# Mutating a nanobody against major tail protein V

Our target was major tail protein V from Gammaproteobacteria, possibly a single domain of it: MFRGWVSSIGKAVTAKEVITRTVKVTNVGRPSMAEDRSTVTAATGMTVTPASASVVKGQSTTLTVAFQPEGVTDKSFRAVSSDKTKATVSVSGMTITVNGVAAGKVNIPVVSGNGEFAAVAEITVTAS

Our starting nanobody, numbered sequentially along the chain like the target, was: EVQLVESGGGLVQAGGSLRLSCAASGFSVRYNIMGWYRQAPGKQRVVVASIFIDDVTMYPDSVKGRFTISRDNAKNTVYLQMNSLKPEDTAVYYCAKYSQGGVYKAHWGQGTQVTVSS

Backbone model:
Amino acid sequence: MFRGWVSSIGKAVTAKEVITRTVKVTNVGRPSMAEDRSTVTAATGMTVTPASASVVKGQSTTLTVAFQPEGVTDKSFRAVSSDKTKATVSVSGMTITVNGVAAGKVNIPVVSGNGEFAAVAEITVTAS
Amino acid sequence: EVQLVESGGGLVQAGGSLRLSCAASGFSVRYNIMGWYRQAPGKQRVVVASIFIDDVTMYPDSVKGRFTISRDNAKNTVYLQMNSLKPEDTAVYYCAKYSQGGVYKAHWGQGTQVTVSS
Repeated sequence: MFRGWVSSIGKAVTAKEVITRTVKVTNVGRPSMAEDRSTVTAATGMTVTPASASVVKGQSTTLTVAFQPEGVTDKSFRAVSSDKTKATVSVSGMTITVNGVAAGKVNIPVVSGNGEFAAVAEITVTAS
Repeated sequence: EVQLVESGGGLVQAGGSLRLSCAASGFSVRYNIMGWYRQAPGKQRVVVASIFIDDVTMYPDSVKGRFTISRDNAKNTVYLQMNSLKPEDTAVYYCAKYSQGGVYKAHWGQGTQVTVSS
């Protein structure tokens, strides 16, 4: 039975085997009615690319975070590793660097700074 | 259909604790990314806790170590334990869920007021 469960729109999901399928959430960012001057451009989406990748233990790969549309004012986000014994992450600019530590699968959840958007990338760390 | 009802807010002195609850209906909290947010007067709504389907949690630095998000799947309820409260934590607190796939808005509850006095 599958786990990376992709439900049909509007249907209940039966998830027996929790896992695997990375849940990707893209919300249409409703701009809060922030009282700001003319320089604020609110995001309407966030993506993390690629959605899945492999990295050899002891090596690194990168994920790129992007907000839509171009020119968004608040591009902040947080990212964590679901299991730091398998992979660790660091963030610089719009890039998440994933460092492979030990073979296994791990998720990299990402949430925009205002919390309007969330995404998860799936990383497989392989033995050399 | 989807409903989120926050409760547990109130007035508390600085240094105190509160536990907020978010009763969900129309979906299972077990299979959805959930979050807690707050909006202080005159400010934008900001995230203070997120919990992913695999139970990975995230917190901004301003609350890390003081706030804990959790869920009780049997009661279909999400919690926010808030410790060592500060006056700057004064806000309306909201629960939200994220939809899987596509372009969706977060679905918000009505909020519960937390007021921290000095």

All structures and binding effects here were computed, and none was tested by experiment.

## 1. Y98W and G102Y

We began with Y98W and G102Y in the binder's CDR3, and predicted binding was reduced. Y98 had hydrogen-bonded to the backbone of target G115 and rested against the stretch from G115 to A118, while G102 only grazed target T26. The variant could not be placed reliably. Losing the tyrosine hydroxyl may have mattered, but so may replacing a flexible glycine with a large ring.

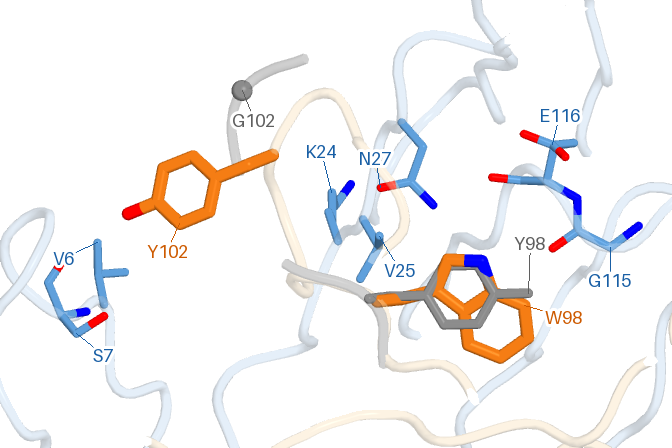
Y98W and G102Y on the earlier pose, with old side chains gray, new ones orange, and target residues including V25, G115 and E116 blue. Throughout, dashed lines are the polar contacts of just the one model drawn; a bond that most other predictions lack is treated as absent in the text.

## 2. D54N and A106V

Next came D54N in CDR2 and A106V in CDR3. Predicted affinity was far lower than for the template, our running best, which was still the starting design. D54 had brushed target S82 and N107, and A106 had no stable partner. With no trustworthy pose for the variant, such faint contacts left the drop unexplained.

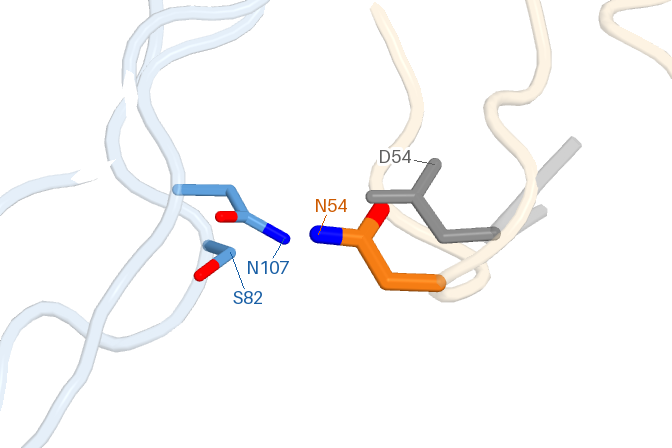
D54N beside target S82 and N107.

## 3. F52L and S99K

With F52L in CDR2 and S99K in CDR3, predicted affinity decreased sharply. F52 had covered a hydrophobic patch formed by target P109, V111, A118 and V120, whereas S99 made no lasting contact. No dependable pose emerged. Leucine is hydrophobic but lacks the broad, flat ring, which perhaps mattered here, although the new lysine could also have contributed.

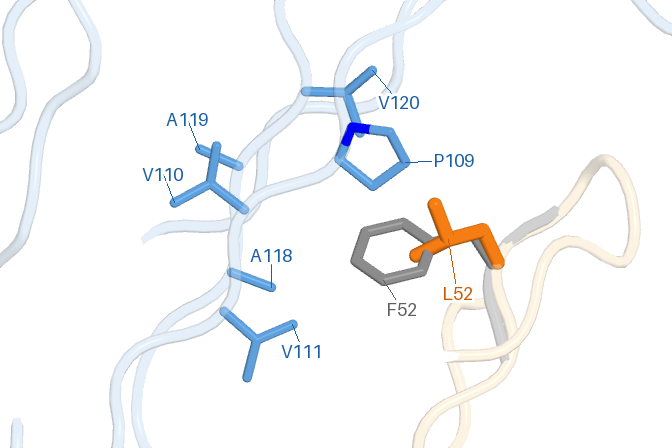
F52L on the earlier pose, among target P109, V111, A118 and V120.

## 4. S50W and Y98E

The variant combining S50W in CDR2 with Y98E underperformed in silico. Its placement was uncertain, so only the old contacts offered clues. Small S50 had just reached target V111, and tryptophan may have crowded that spot. Glutamate, meanwhile, removed the ring of Y98 and would have brought a negative charge near target E116.

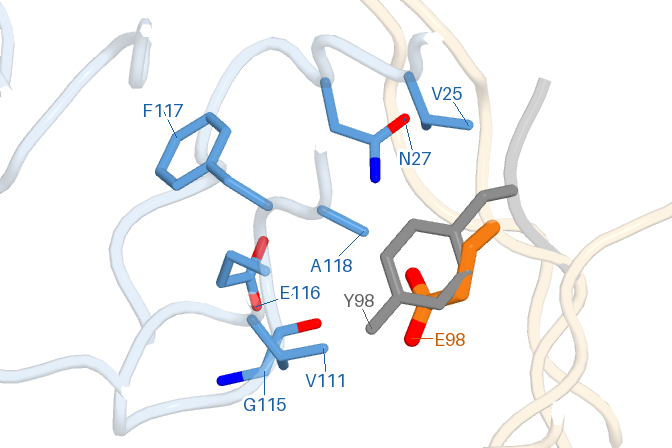
Y98E on the earlier pose, near target G115, E116, F117 and A118.

## 5. M58I and V103Y

What about M58I in CDR2 with V103Y in CDR3? Predicted binding was improved, and this variant became the template.

I58 kept methionine's contacts with target R78, V80, P109 and V111, though not V110. V103 had skimmed target T26 and T44, whereas Y103 settled against target F117. The binder shifted, and its F52 lost contact with target V111. A stiffer, branched side chain may have suited those largely hydrophobic strands, or the new aromatic pairing may have helped, but neither mutation was tested alone.

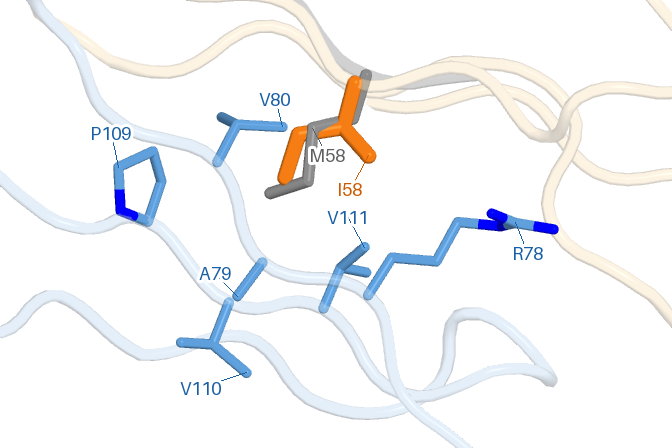
M58I with target R78, V80, P109, V110 and V111.

## 6. D54Y and K105Y

On that template, D54Y and the CDR3 mutation K105Y greatly reduced predicted binding. Y54 gave up aspartate's light contacts with target S82 and N107. K105 had lain at the edge of target E116 and F117, while Y105 merely grazed target T26. The binder moved, bringing its Y104 against target F117. Two charges had been traded for rings that found little to lie against, which may have been the cost.

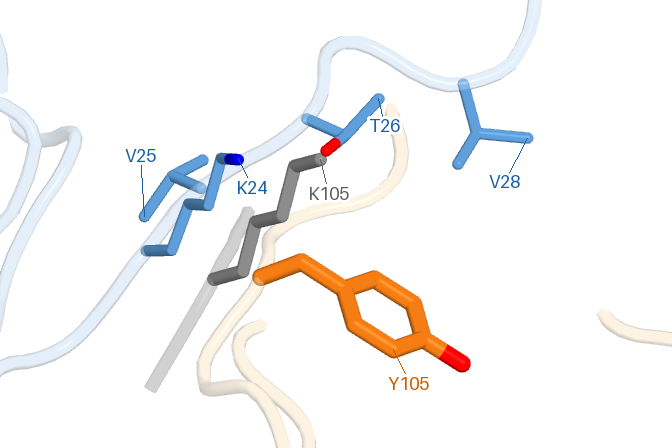
K105Y near target K24, V25 and T26, with the old binder on the new pose.

## 7. F52M and D54N

We then had two CDR2 mutations, F52M and D54N, and predicted affinity was much lower. The variant had no convincing placement. Flexible methionine may have been a poor substitute for the rigid ring over target P109, A118 and V120. However, D54N had also been part of variant 2, so either mutation could have been responsible.

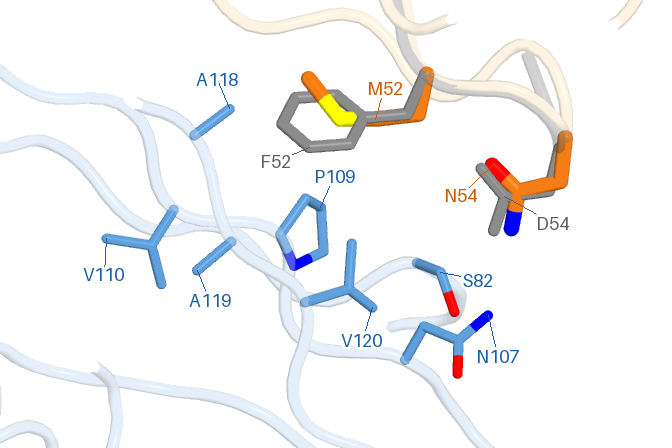
F52M and D54N on the earlier pose, near target S82, N107, P109 and V120.

## 8. N32R and V56T

Carrying N32R in CDR1 and V56T in CDR2, the next variant outperformed the template in silico and replaced it, keeping M58I and V103Y.

Neither N32 nor R32 held a steady contact, and T56 lay against target S82 and P109 just as valine had. Threonine keeps valine's branched shape and adds a hydroxyl, plausibly a better match beside a serine. The pose also shifted, and in this template binder D54 hydrogen-bonded to target N107. The contacts did not reveal which mutation deserved the credit.

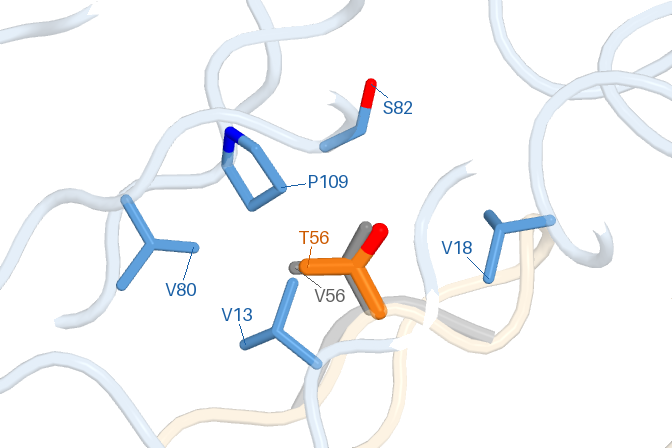
V56T near target V80, S82 and P109, with the old binder on the new pose.

## 9. D54G and I58M

When D54G was paired with the reversion I58M, predicted affinity decreased steeply. Glycine lost the hydrogen bond to target N107, while methionine touched the same target residues as isoleucine. As the binder moved, its framework residue V47 traded target N114 for V111, and its A106 and W108 reached target E116. The lost bond was a plausible cause, though the reversion may have added to it.

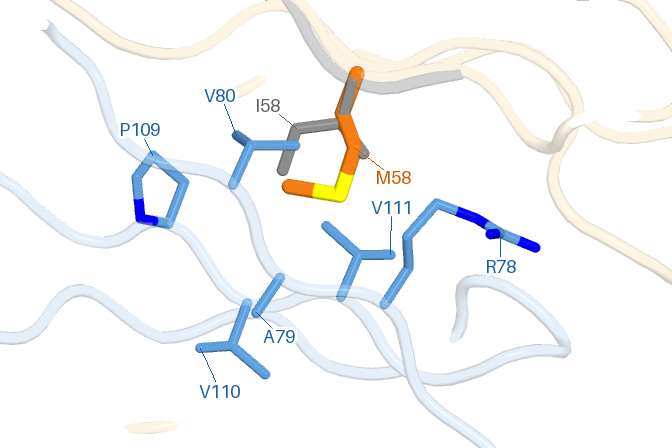
I58M against target R78, V80, P109 and V111, with the old binder on the new pose.

## 10. F52Y and Y59R

The CDR2 pair F52Y and Y59R underperformed badly in silico. Y52 kept target P109 and V120 and even hydrogen-bonded to the backbone of target V110, but it lost A118. R59 gave up tyrosine's faint contact with target R78, and binder V47 came away from target N114 and G115. Accommodating the hydroxyl may have displaced the binder, or the two arginines may have repelled each other.

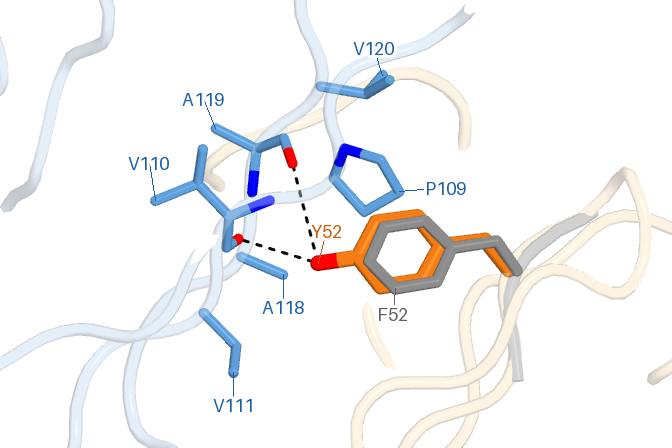
F52Y with target P109, V110, A118 and V120, the old binder overlaid on the new pose.

## 11. D54E and Y104F

Two conservative mutations followed, D54E and the CDR3 change Y104F, and predicted affinity was lower. E54 only brushed target N107 and P109, without the hydrogen bond, suggesting that side-chain length mattered even with the charge preserved. In the shifted pose, F104 stayed against target E116 and formed a backbone-to-backbone hydrogen bond with it, but lost tyrosine's contact with target A118.

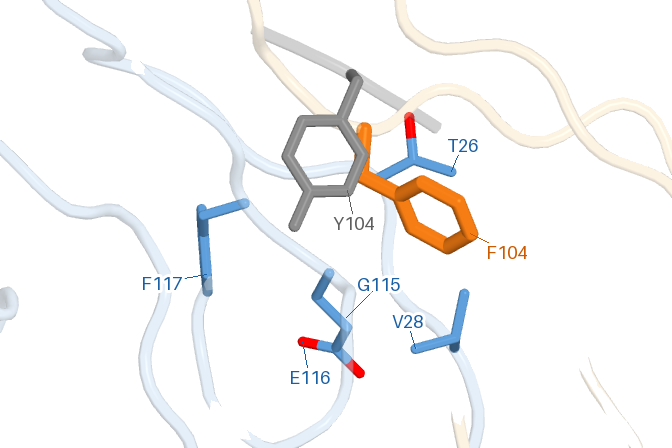
Y104F near target G115, E116 and F117, with the old binder on the new pose.

## 12. S50F and F52W

S50F and F52W enlarged two nearby side chains, and predicted binding was strongly reduced. F50 gained packing against target V111 and A118, and W52 lay over target P109, A119 and V120. Elsewhere, though, binder V47 left target N114, binder I58 left target P109, and binder D54 lost its bond to target N107. The added bulk seemed to buy local contact at the expense of the surrounding fit.

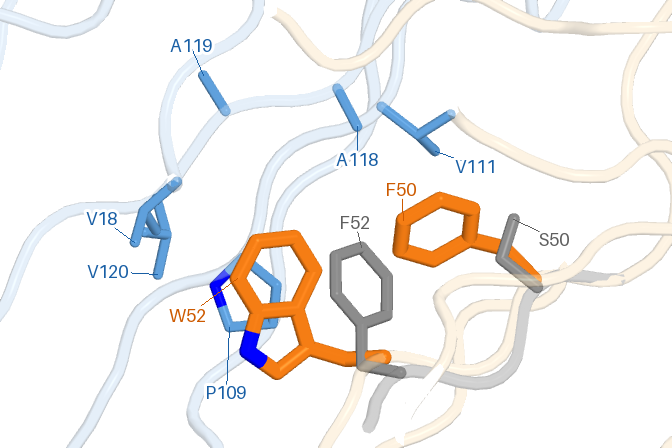
S50F and F52W among target P109, V111, A118 and V120, with the old binder on the new pose.

## 13. R30Q and F52V

With R30Q in CDR1 and F52V, predicted affinity was far lower. Position 30 had no stable target contact before or after. V52 reached only target P109, losing A118 and V120, so valine was probably too short to span the patch. The binder shifted too, its V47 leaving target N114 and its A106 meeting target E116.

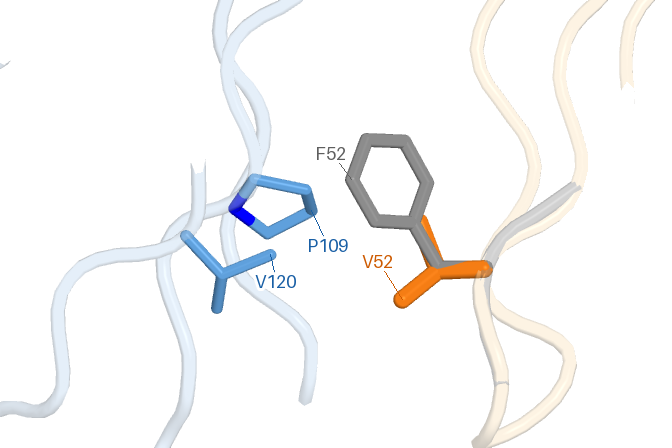
F52V beside target P109 and V120, with the old binder on the new pose.

## 14. R30Q and F52R

R30Q appeared again, now with F52R, and predicted affinity decreased markedly. No reliable pose was found. In the template's arrangement, arginine would have put a charge against nonpolar target P109, A118 and V120. Burying an unpaired charge is generally costly, making it the likelier cause, although R30Q was never tested separately.

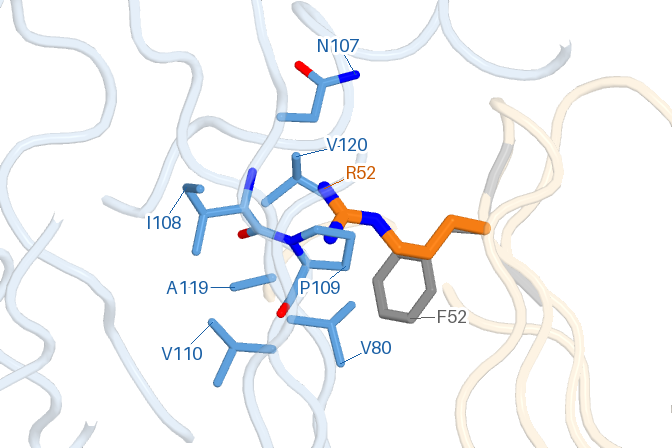
F52R on the earlier pose, near target N107, P109, A119 and V120.

## 15. D54G and Y98W

Combining D54G with Y98W greatly reduced predicted binding. In a shifted pose, W98 still lay against target G115, F117 and A118 and added E116, but the hydrogen bond to the G115 backbone was gone. So was the bond from binder position 54 to target N107. Extra packing apparently could not make up for those polar anchors.

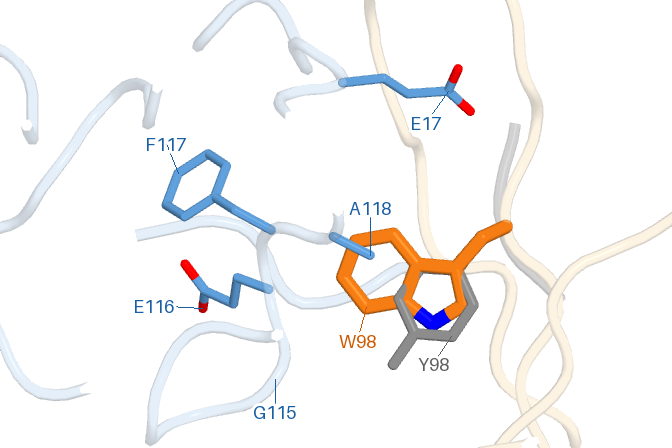
Y98W along target G115 to A118, with the old binder on the new pose.

## 16. Y31W and Y103F

After Y31W in CDR1 and Y103F, predicted binding was essentially unchanged, and the template stayed. Neither residue at position 31 engaged the target steadily. Y103 no longer had a stable contact in this template, whereas F103, in a shifted pose, met target G45 and F117. Those additions brought no evident net benefit.

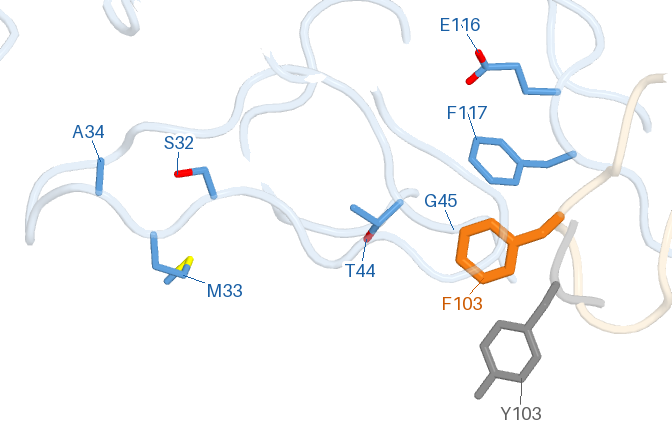
Y103F near target T44, G45, E116 and F117.

## 17. Y31Q and S50R

The variant with Y31Q and S50R underperformed by a wide margin in silico. It could not be positioned with confidence. Y31 had made no lasting contact, so suspicion fell on position 50, beside target V111. Like tryptophan and phenylalanine before it, arginine may have been too large there.

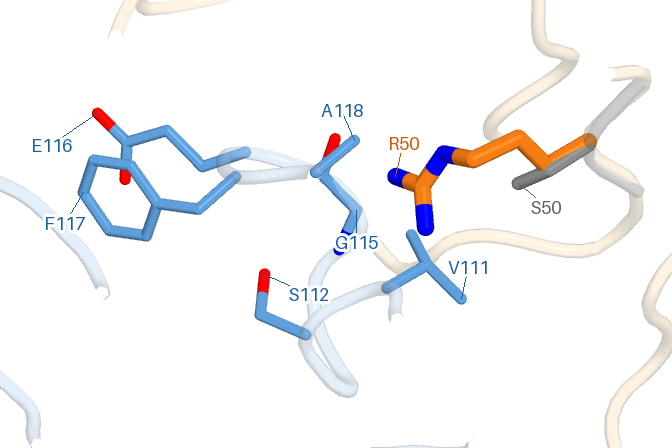
S50R on the earlier pose, near target V111, G115 and A118.

## What this target wanted from a binder

The best design was variant 8, carrying N32R, V56T, M58I and V103Y: EVQLVESGGGLVQAGGSLRLSCAASGFSVRYRIMGWYRQAPGKQRVVVASIFIDDTTIYPDSVKGRFTISRDNAKNTVYLQMNSLKPEDTAVYYCAKYSQGGYYKAHWGQGTQVTVSS

Its predicted affinity was far higher than the starting design's, with moderate confidence in the modeled interface.

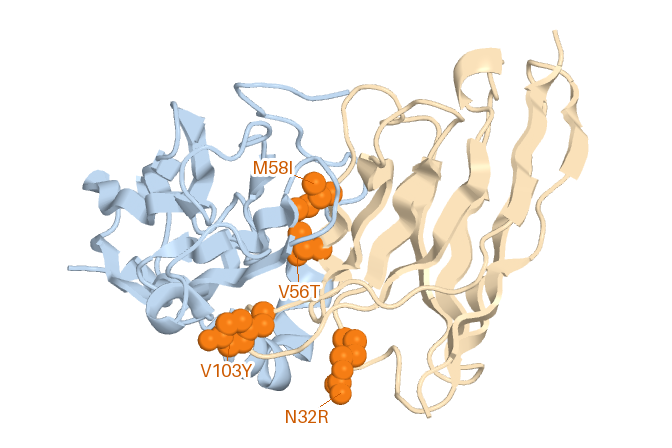
The final complex, with the target pale blue, the binder pale orange and side chains that differ from the start as orange spheres.

So what did the predictions favor? Because mutations came in pairs, each preference was an inference. CDR2 covered the target's hydrophobic strands, with F52 over P109, A118 and V120, and branched I58 over R78, V80 and P109 to V111. Short polar side chains suited the rim, where binder T56 met target S82 and P109, and binder D54 hydrogen-bonded to target N107.

Along the neighboring loop and strand, the models favored tyrosine at binder position 98, offering both a ring for target F117 and A118 and a hydrogen bond to the G115 backbone. Around it, binder Y104 lay against target E116 and A118, binder I33 against A118, and binder V47 against N114 and G115.

The predictions argued against bulk at position 50 and against replacing F52, D54 or Y98, even with close chemical relatives. Above all, they favored keeping a snug hydrophobic center and its flanking hydrogen bonds over adding contacts that disturbed them.